Scientist: A phenylalanine beside an aspartate on a helix marks this site on Drosophila melanogaster sex-regulated protein janus-B.

The target sequence is MKMFKSLRLLPHIVSPFQKCYSTDLISLVGVPRVKITKGQNRYLLVNIHTHGFTKYGRVIVRGADVDNHLAVFDSILEELEPEGICAKILGGGRILNEAENKKIKIYGTSRTFGGADHTRTRNILQAWTTYKDFKITVKQ

The starting nanobody is QLQLVESGGGLVQAGGSMRLSCAASGSSSDYFSGWHRQAPGKQRELVAAIYSGSTAYDDSVKGRFTISRDNTKNTVYLQMNSLKVEDTAVYYCARYGIDDGGRRYWGQGTQVTVSS

Predicted starting complex, target first:
């Protein structure tokens, strides 16, 4: 295989067991955990998984400077559909990313999709290299 | 299983109006629904979306297009007014089941051609 990690497995046919497990894991870990923009974001917290295998899923944060959470969700589906990855919405809100001041504020809800666990969102952002040294606050 | 059938496309003069329909077969469910379009030589783009009483529109169609839903007919509509030549495209409806976290279903597409 042209890709590093799958070639370590074998030159022969990937078994059904191996194919399901390793292919799904490679696809999921290749999805960036965080994508947000500078300034005001509407955001969604989303569990991404292979169809029917939510216990092996990953939680991602997606935000954009848009006027509706529906547009955020559509962009997530466009990102994931080519990879065969499903999404379950865990809720939404807003992120104010004052990148020039190294500050992020997480707040609000999505009227359409409900409120996200903002503490979980903060923990994900705080672990992300770009925001590692930011002051990240949650407003209840 | 969800089957989507689009209808209502065709040829229309610039400035005219047209309504597209997307009927779904199968049980009712909580669906994120949208209309996309693909013009020749371009990538498919979102035109409008609807879920749970909320709507969103691409800037190029705001004020001219209206997405709506009739739950009794399990049908989603796109009302297109003040049509322009650049609205010419194949229009696709799509639905994604929120409750089952499944895959997105696509219709076959319907051609809309706006003549000057």
């Amino acid at each position: 295989m042209k890709m590093f990690k799958s070639l370590r497995l074998l030159p022969h046919i990937v078994s059904p067991f191996q194919k399901c497990y390793s292919t799904d894991l490679i696809s999921l870990v290749g999805v960036p955990r965080v994508k947000i923009t500078k300034g005001q974001n509407r955001y969604l917290l989303v569990n991404i998984h292979t169809h029917g295998f939510t216990k092996y899923g990953r939680v991602i944060v997606r935000g954009a400077d848009v006027d509706n959470h529906l547009a955020v969700f559509d962009s997530i589906l466009e990102e994931l559909e080519p990879e065969g990855i499903c999404a379950k919405i865990l809720g939404g809100g807003r992120i104010l990313n004052e990148a020039e001041n190294k500050k992020i504020k997480i707040y609000g809800t999505s009227r359409t999709f409900g409120g996200a666990d903002h503490t979980r969102t903060r923990n994900i952002l705080q672990a992300w290299t770009t925001y590692k040294d930011f002051k990240i606050t949650v407003k209840q | 299983q969800l089957q989507l059938v689009e209808s209502g496309g065709g040829l229309v003069q610039a400035g005219g109006s047209m309504r597209l329909s997307c009927a779904a077969s199968g049980s009712s469910s909580d669906y994120f629904s949208g209309w996309h379009r693909q013009a020749p030589g371009k990538q498919r783009e979102l035109v409008a979306a609807i879920y749970s009483g909320s709507t969103a529109y691409d800037d190029s169609v705001k004020g001219r297009f209206t997405i709506s839903r009739d739950n009794t007919k399990n049908t989603v509509y796109l009302q297109m007014n003040s049509l322009k030549v650049e609205d010419t495209a194949v229009y696709y409806c799509a639905r994604y089941g929120i409750d089952d976290g499944g895959r997105r279903y696509w219709g076959q597409g319907t051609q809309v051609t706006v003549s000057s």

Colleague: Every structure and effect on binding here comes from computation rather than experiment.

Scientist: The binder's CDR1 Phe32 rests against target Leu70, Phe73, Asp74 and Leu77, while CDR3 Gly102 grazes His51 and Cys86. What does F32Y/G102S do?

Colleague: It is predicted to impair binding slightly. Tyr32 adds a hydrogen bond to target Asp74, but the pose shifts and binder Ala49 loses Leu70, perhaps offsetting that gain.

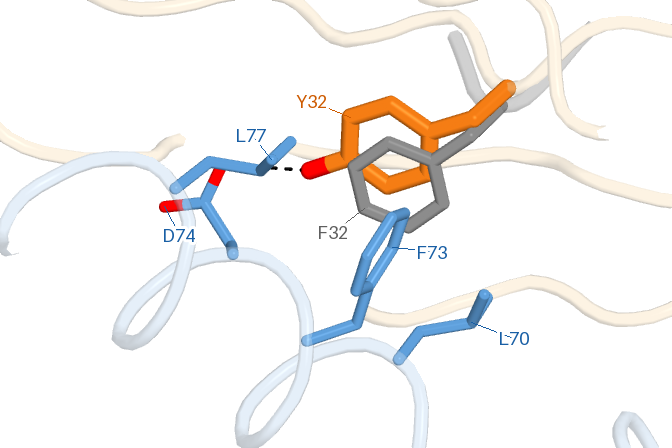
F32Y is shown with the old side chain gray, the new orange, and target Leu70, Phe73, Asp74 and Leu77 blue. In every panel, a dashed line is a polar contact in that particular model; the text goes by what most predictions agree on, which may be fewer bonds.

Scientist: And F32I/S54W/A56L/R103T? In CDR2, Ser54 hydrogen-bonds to target Thr112 and Ala56 touches Asn68 and Leu70; CDR3 Arg103 meets His51.

Colleague: This candidate is predicted to destabilize the complex greatly. No reliable pose emerges, so contacts cannot explain why.

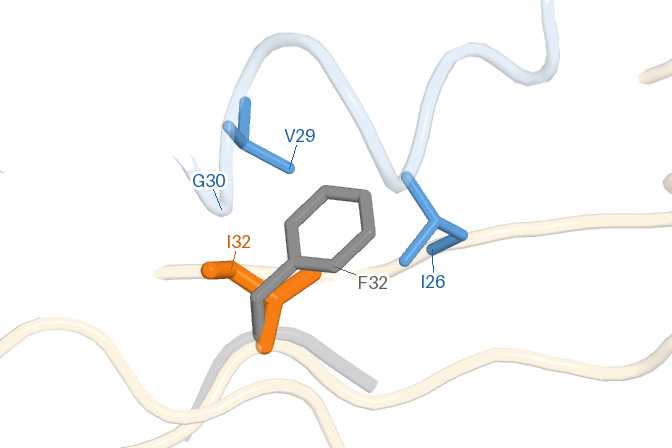
F32I appears near target Ile26, Val29 and Gly30, with the parent overlaid.

Scientist: What about F32Y/T55E? The binder's Thr55 backbone hydrogen-bonds to target Asn68.

Colleague: The pair is predicted to impair binding. Glu55 keeps that bond, while Tyr32 trades packing against target Asp74 for a hydrogen bond. The pose shifts, possibly to a poorer fit.

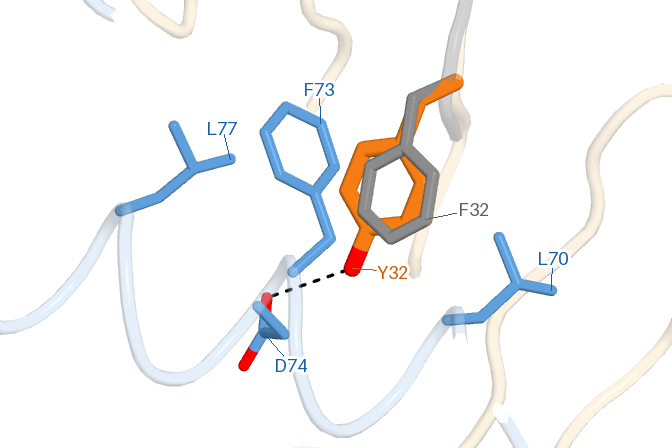
F32Y appears with target Leu70, Phe73, Asp74 and Leu77, with the parent overlaid.

Scientist: In CDR3, Tyr96 touches target Phe73 and Leu77 and bonds to Ala87's backbone, while binder Asp100 has no steady partner. How does Y96A/D100T/G102S fare?

Colleague: It is predicted to stabilize the complex and becomes the parent. Ala96 only brushes target Leu77, and Thr100 His49, but Ser102 now hydrogen-bonds to Ala87's backbone. Removing the ring may let the loop settle there, though no mutation earns sole credit.

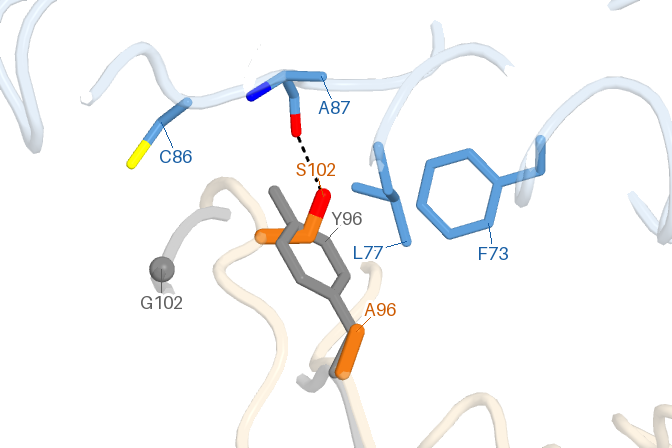
G102S and Y96A are shown with target Phe73, Leu77, Cys86 and Ala87.

Scientist: Binder Asp99 grazes target Lys88, and Arg103 now both touches and hydrogen-bonds to His51. What follows from D99T/R103K?

Colleague: It is predicted to improve binding slightly and is carried forward. Thr99 still grazes target Lys88, and Lys103 touches His51 without the bond. Binder Ala96 gains packing against Leu77, which may help.

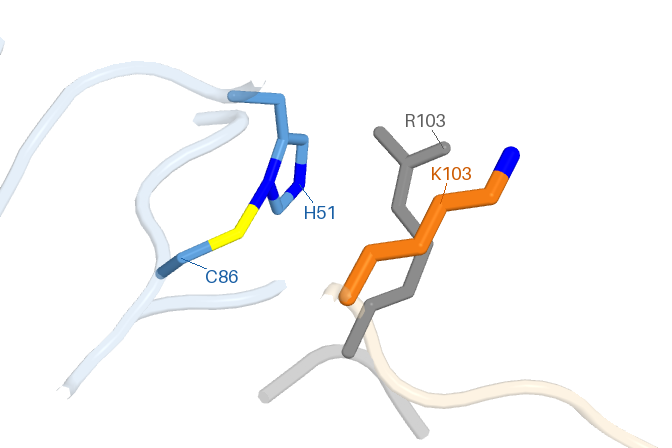
R103K is shown beside target His51 and Cys86.

Scientist: Consider S28V/F32Y/S54P/I98V. Binder Ser28 has no steady partner, Phe32 lies on the helix, Ser54 meets target Thr112, and Ile98 touches Phe73, Ile89 and Phe113.

Colleague: Together they are predicted to destabilize the complex. In a different pose, Tyr32 keeps only target Phe73 and Leu77, and the other new residues lack steady contacts. Lost hydrophobic packing is a plausible cause.

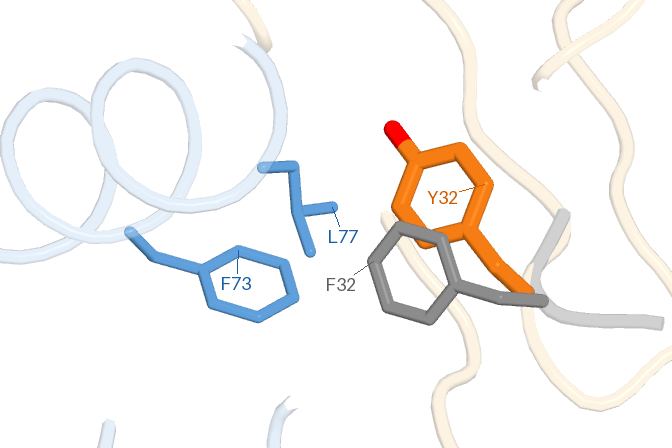
F32Y appears against target Phe73 and Leu77, with the parent overlaid.

Scientist: What of G97D/T99Y/K103R? Binder Gly97 and Thr99 skim target Ala87 and Lys88, respectively, and Lys103 touches His51.

Colleague: That combination is predicted to impair binding. Asp97 finds no partner, Tyr99 still skims Lys88, and Arg103 moves to target Pro16, Cys20 and Glu81. Binder Phe32 and Ala96 lose Leu77, and Ile98 loses Ile89, which may explain the cost.

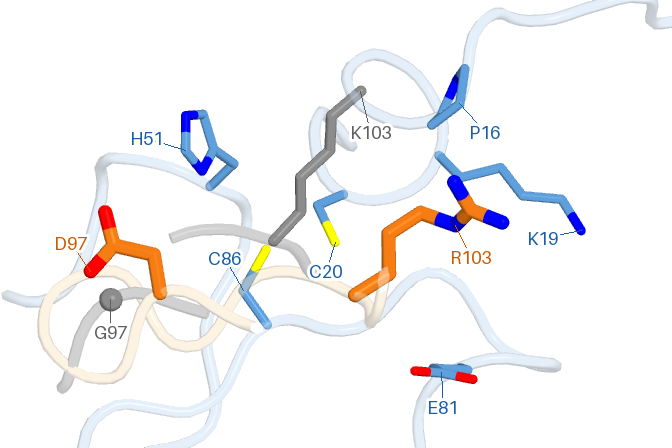
K103R and G97D are shown with target Pro16, Cys20, His51 and Glu81.

Scientist: F32N/G101W replaces the binder's helix-facing ring and a glycine whose backbone bonds to target His49. What happens?

Colleague: It is predicted to impair binding severely. The pose changes, with Asn32 bonding to target Glu81 and Trp101 grazing Tyr21. A small polar amide probably covers the helix poorly, though the tryptophan may also contribute.

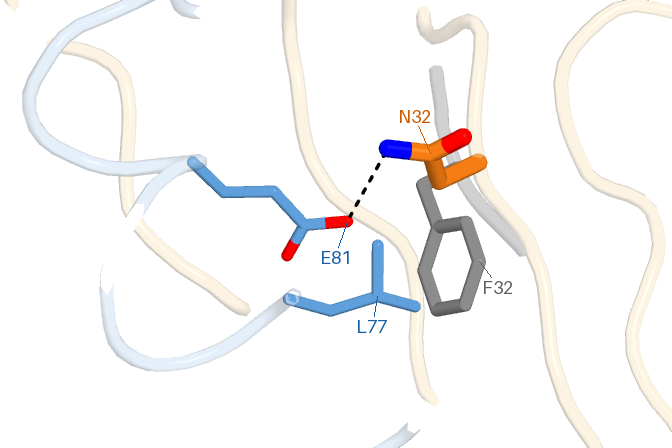
F32N appears near target Leu77 and Glu81, with the parent overlaid.

Scientist: And A96R/I98M/T99S/K103R? In order, the old residues meet target Leu77, the Phe73 patch, Lys88 lightly, and His51.

Colleague: Predicted binding is essentially unchanged. In a different pose, Arg96 and the backbones of Met98 and Ser99 engage target His51, while Arg103 brushes Glu81. These contacts may compensate for those lost.

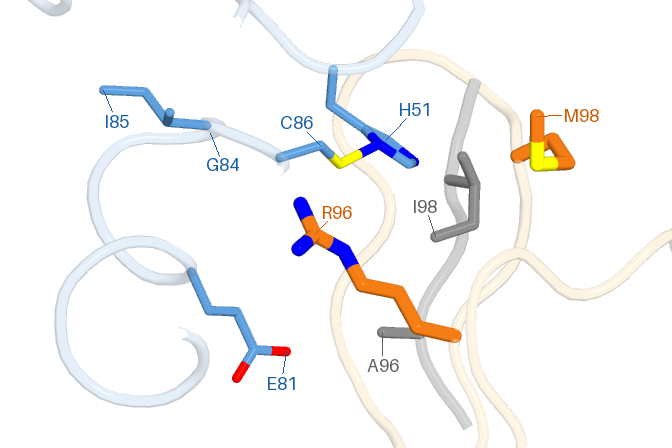
I98M and A96R appear with target His51, Glu81 and Cys86, with the parent overlaid.

Scientist: What about just I98V/K103R, at the contacts with the target's Phe73 patch and His51?

Colleague: The complex is predicted to be about as stable as the parent's. The binder repositions, with Val98 on target His51 and Arg103 skimming Pro82. The contacts do not explain the tie.

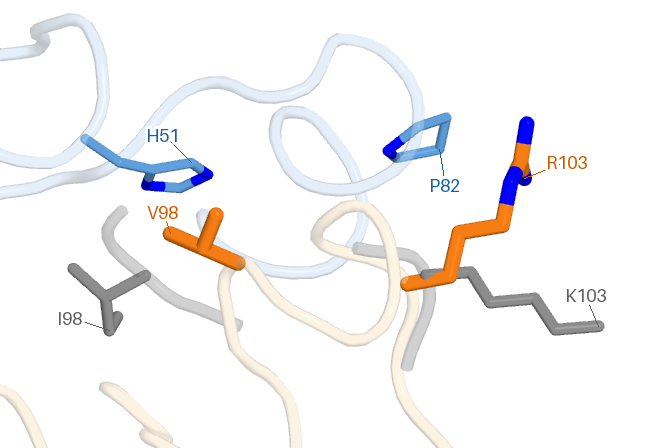
I98V and K103R appear near target His51 and Pro82, with the parent overlaid.

Scientist: Binder Ser28 remains unengaged, Ala96 touches target Leu77, and Gly97 grazes Ala87. How does S28V/A96Y/G97Y compare?

Colleague: It makes little difference to predicted binding. Val28 and Tyr97 lack steady partners, while Tyr96 regains target Phe73 and Ala87. Lost packing on Thr112, Ile89 and His51 may cancel that gain.

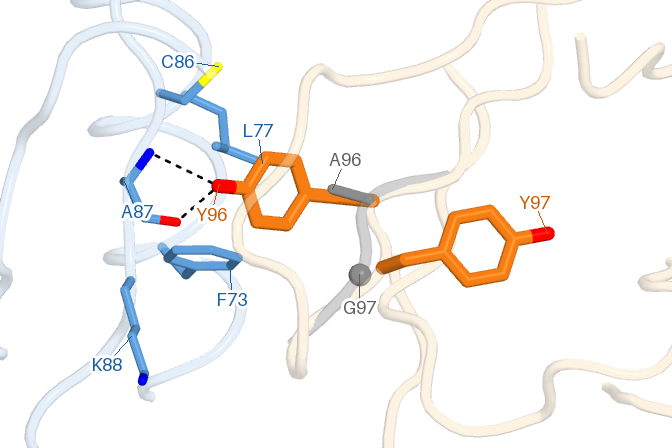
A96Y and G97Y appear with target Phe73, Leu77 and Ala87, with the parent overlaid.

Scientist: Take F32Y/S54P/T55E/G97D. The old residues meet the target's helix, Thr112, Asn68 and, faintly, Ala87.

Colleague: This candidate is predicted to improve binding and becomes the parent. Tyr32 hydrogen-bonds to target Asp74, the Pro54 and Glu55 backbones bond to Asn68, and Pro54 rests on Arg111. Asp97 has no steady contact, while binder Ser52 gains a backbone bond to Thr112. Proline may stiffen CDR2 in a suitable shape. Each mutation also appears in an earlier losing candidate, so context seems to matter.

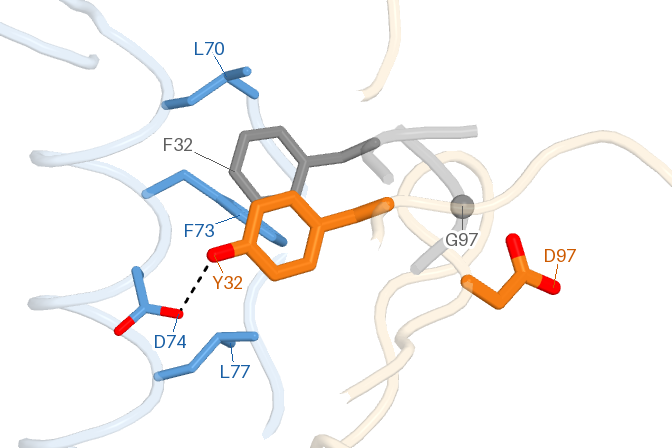
F32Y and G97D are shown with target Leu70, Phe73, Asp74 and Leu77.

Scientist: Binder Tyr32 bonds to target Asp74, and Arg104 lies against Leu77, forming salt bridges with Asp74, Glu78 and Glu81. What does Y32I/R104N do?

Colleague: It is predicted to destabilize the complex sharply, leaving no trustworthy pose. Short, neutral asparagine cannot replace those salt bridges, a likely cost, although losing the ring may matter too.

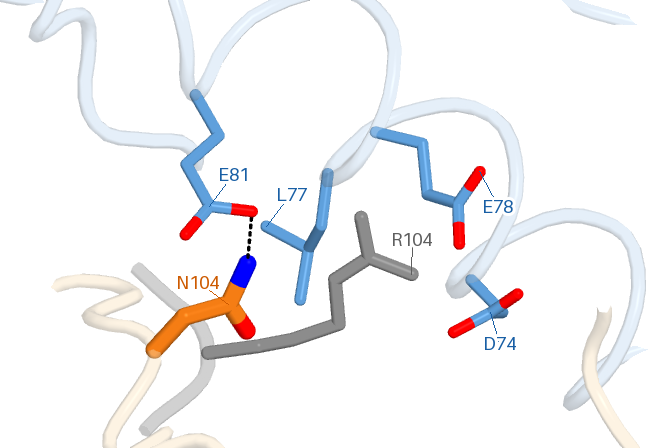
R104N is shown with target Asp74, Leu77, Glu78 and Glu81.

Scientist: And S52L/A56Q/T100Q/R104I? The old residues meet target Thr112, Asn68, His49 faintly, and the helix's acidic side chains.

Colleague: These mutations are predicted to impair binding greatly, and the pose is uncertain. Isoleucine offers the acids no positive charge, which again suggests that binder Arg104 matters, without isolating it.

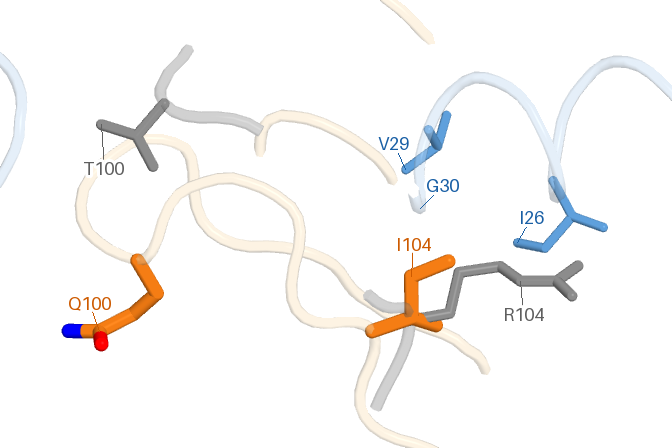
R104I and T100Q appear near target Ile26, Val29 and Gly30, with the parent overlaid.

Scientist: How about Y51N/Y57N/I98V/G101Y? Binder Tyr51 touches target Leu70 and Thr112, and Ile98 touches Phe73 and Phe113. Binder Tyr57 grazes Asp67, and Gly101 skims Cys86 and Ala87.

Colleague: The set is predicted to destabilize the complex substantially. Asn51 loses target Leu70, Val98 keeps both phenylalanines, and Asn57 and Tyr101 bond to Arg111 and His51, respectively. The pose shifts and binder Ser52 and Pro54 lose their contacts, probably outweighing the new bonds.

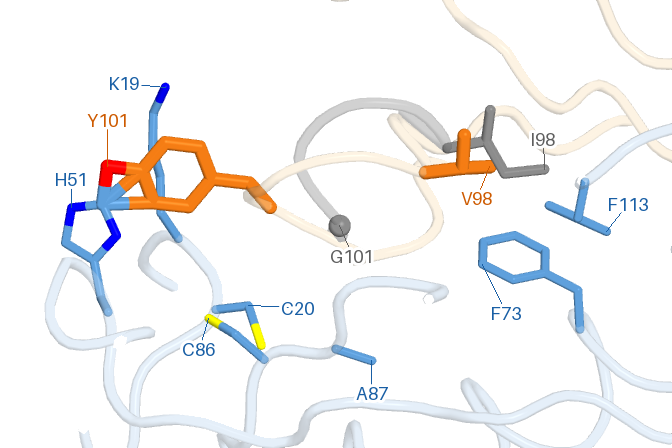
I98V and G101Y are shown with target His51, Phe73, Cys86, Ala87 and Phe113.

Scientist: Which design comes out best overall?

Colleague: The one carrying Y96A/D100T/G102S, D99T/R103K and F32Y/S54P/T55E/G97D. Together these are predicted to improve binding greatly over the start, with a confidently modelled interface.

Its sequence is QLQLVESGGGLVQAGGSMRLSCAASGSSSDYYSGWHRQAPGKQRELVAAIYSGPEAYDDSVKGRFTISRDNTKNTVYLQMNSLKVEDTAVYYCARADITTGSKRYWGQGTQVTVSS

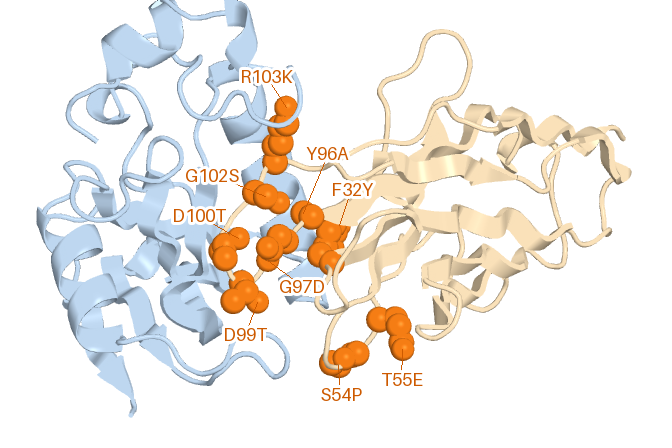
The final complex shows the target in pale blue, the binder in pale orange, and side chains changed from the start as orange spheres.

Scientist: What does this target want from a binder?

Colleague: The predictions favor hydrophobic cover for target Leu70, Phe73 and Phe113, next to positive charge for Asp74, Glu78 and Glu81. On the binder, that means aromatic rings at 32 and 51, an aliphatic side chain such as Ile98, and a long, positive Arg104. Framework His36, Arg44 and Lys62 add partners for target Asp74, Glu78 and Asp67, respectively.

They also favor CDR2 backbone bonds to target Asn68 and Thr112, with binder Pro54, Tyr32 and a small residue at 96 succeeding in particular combinations. They argue against combinations that remove the ring at 32, neutralize 104, or pull CDR2 away from its backbone partners.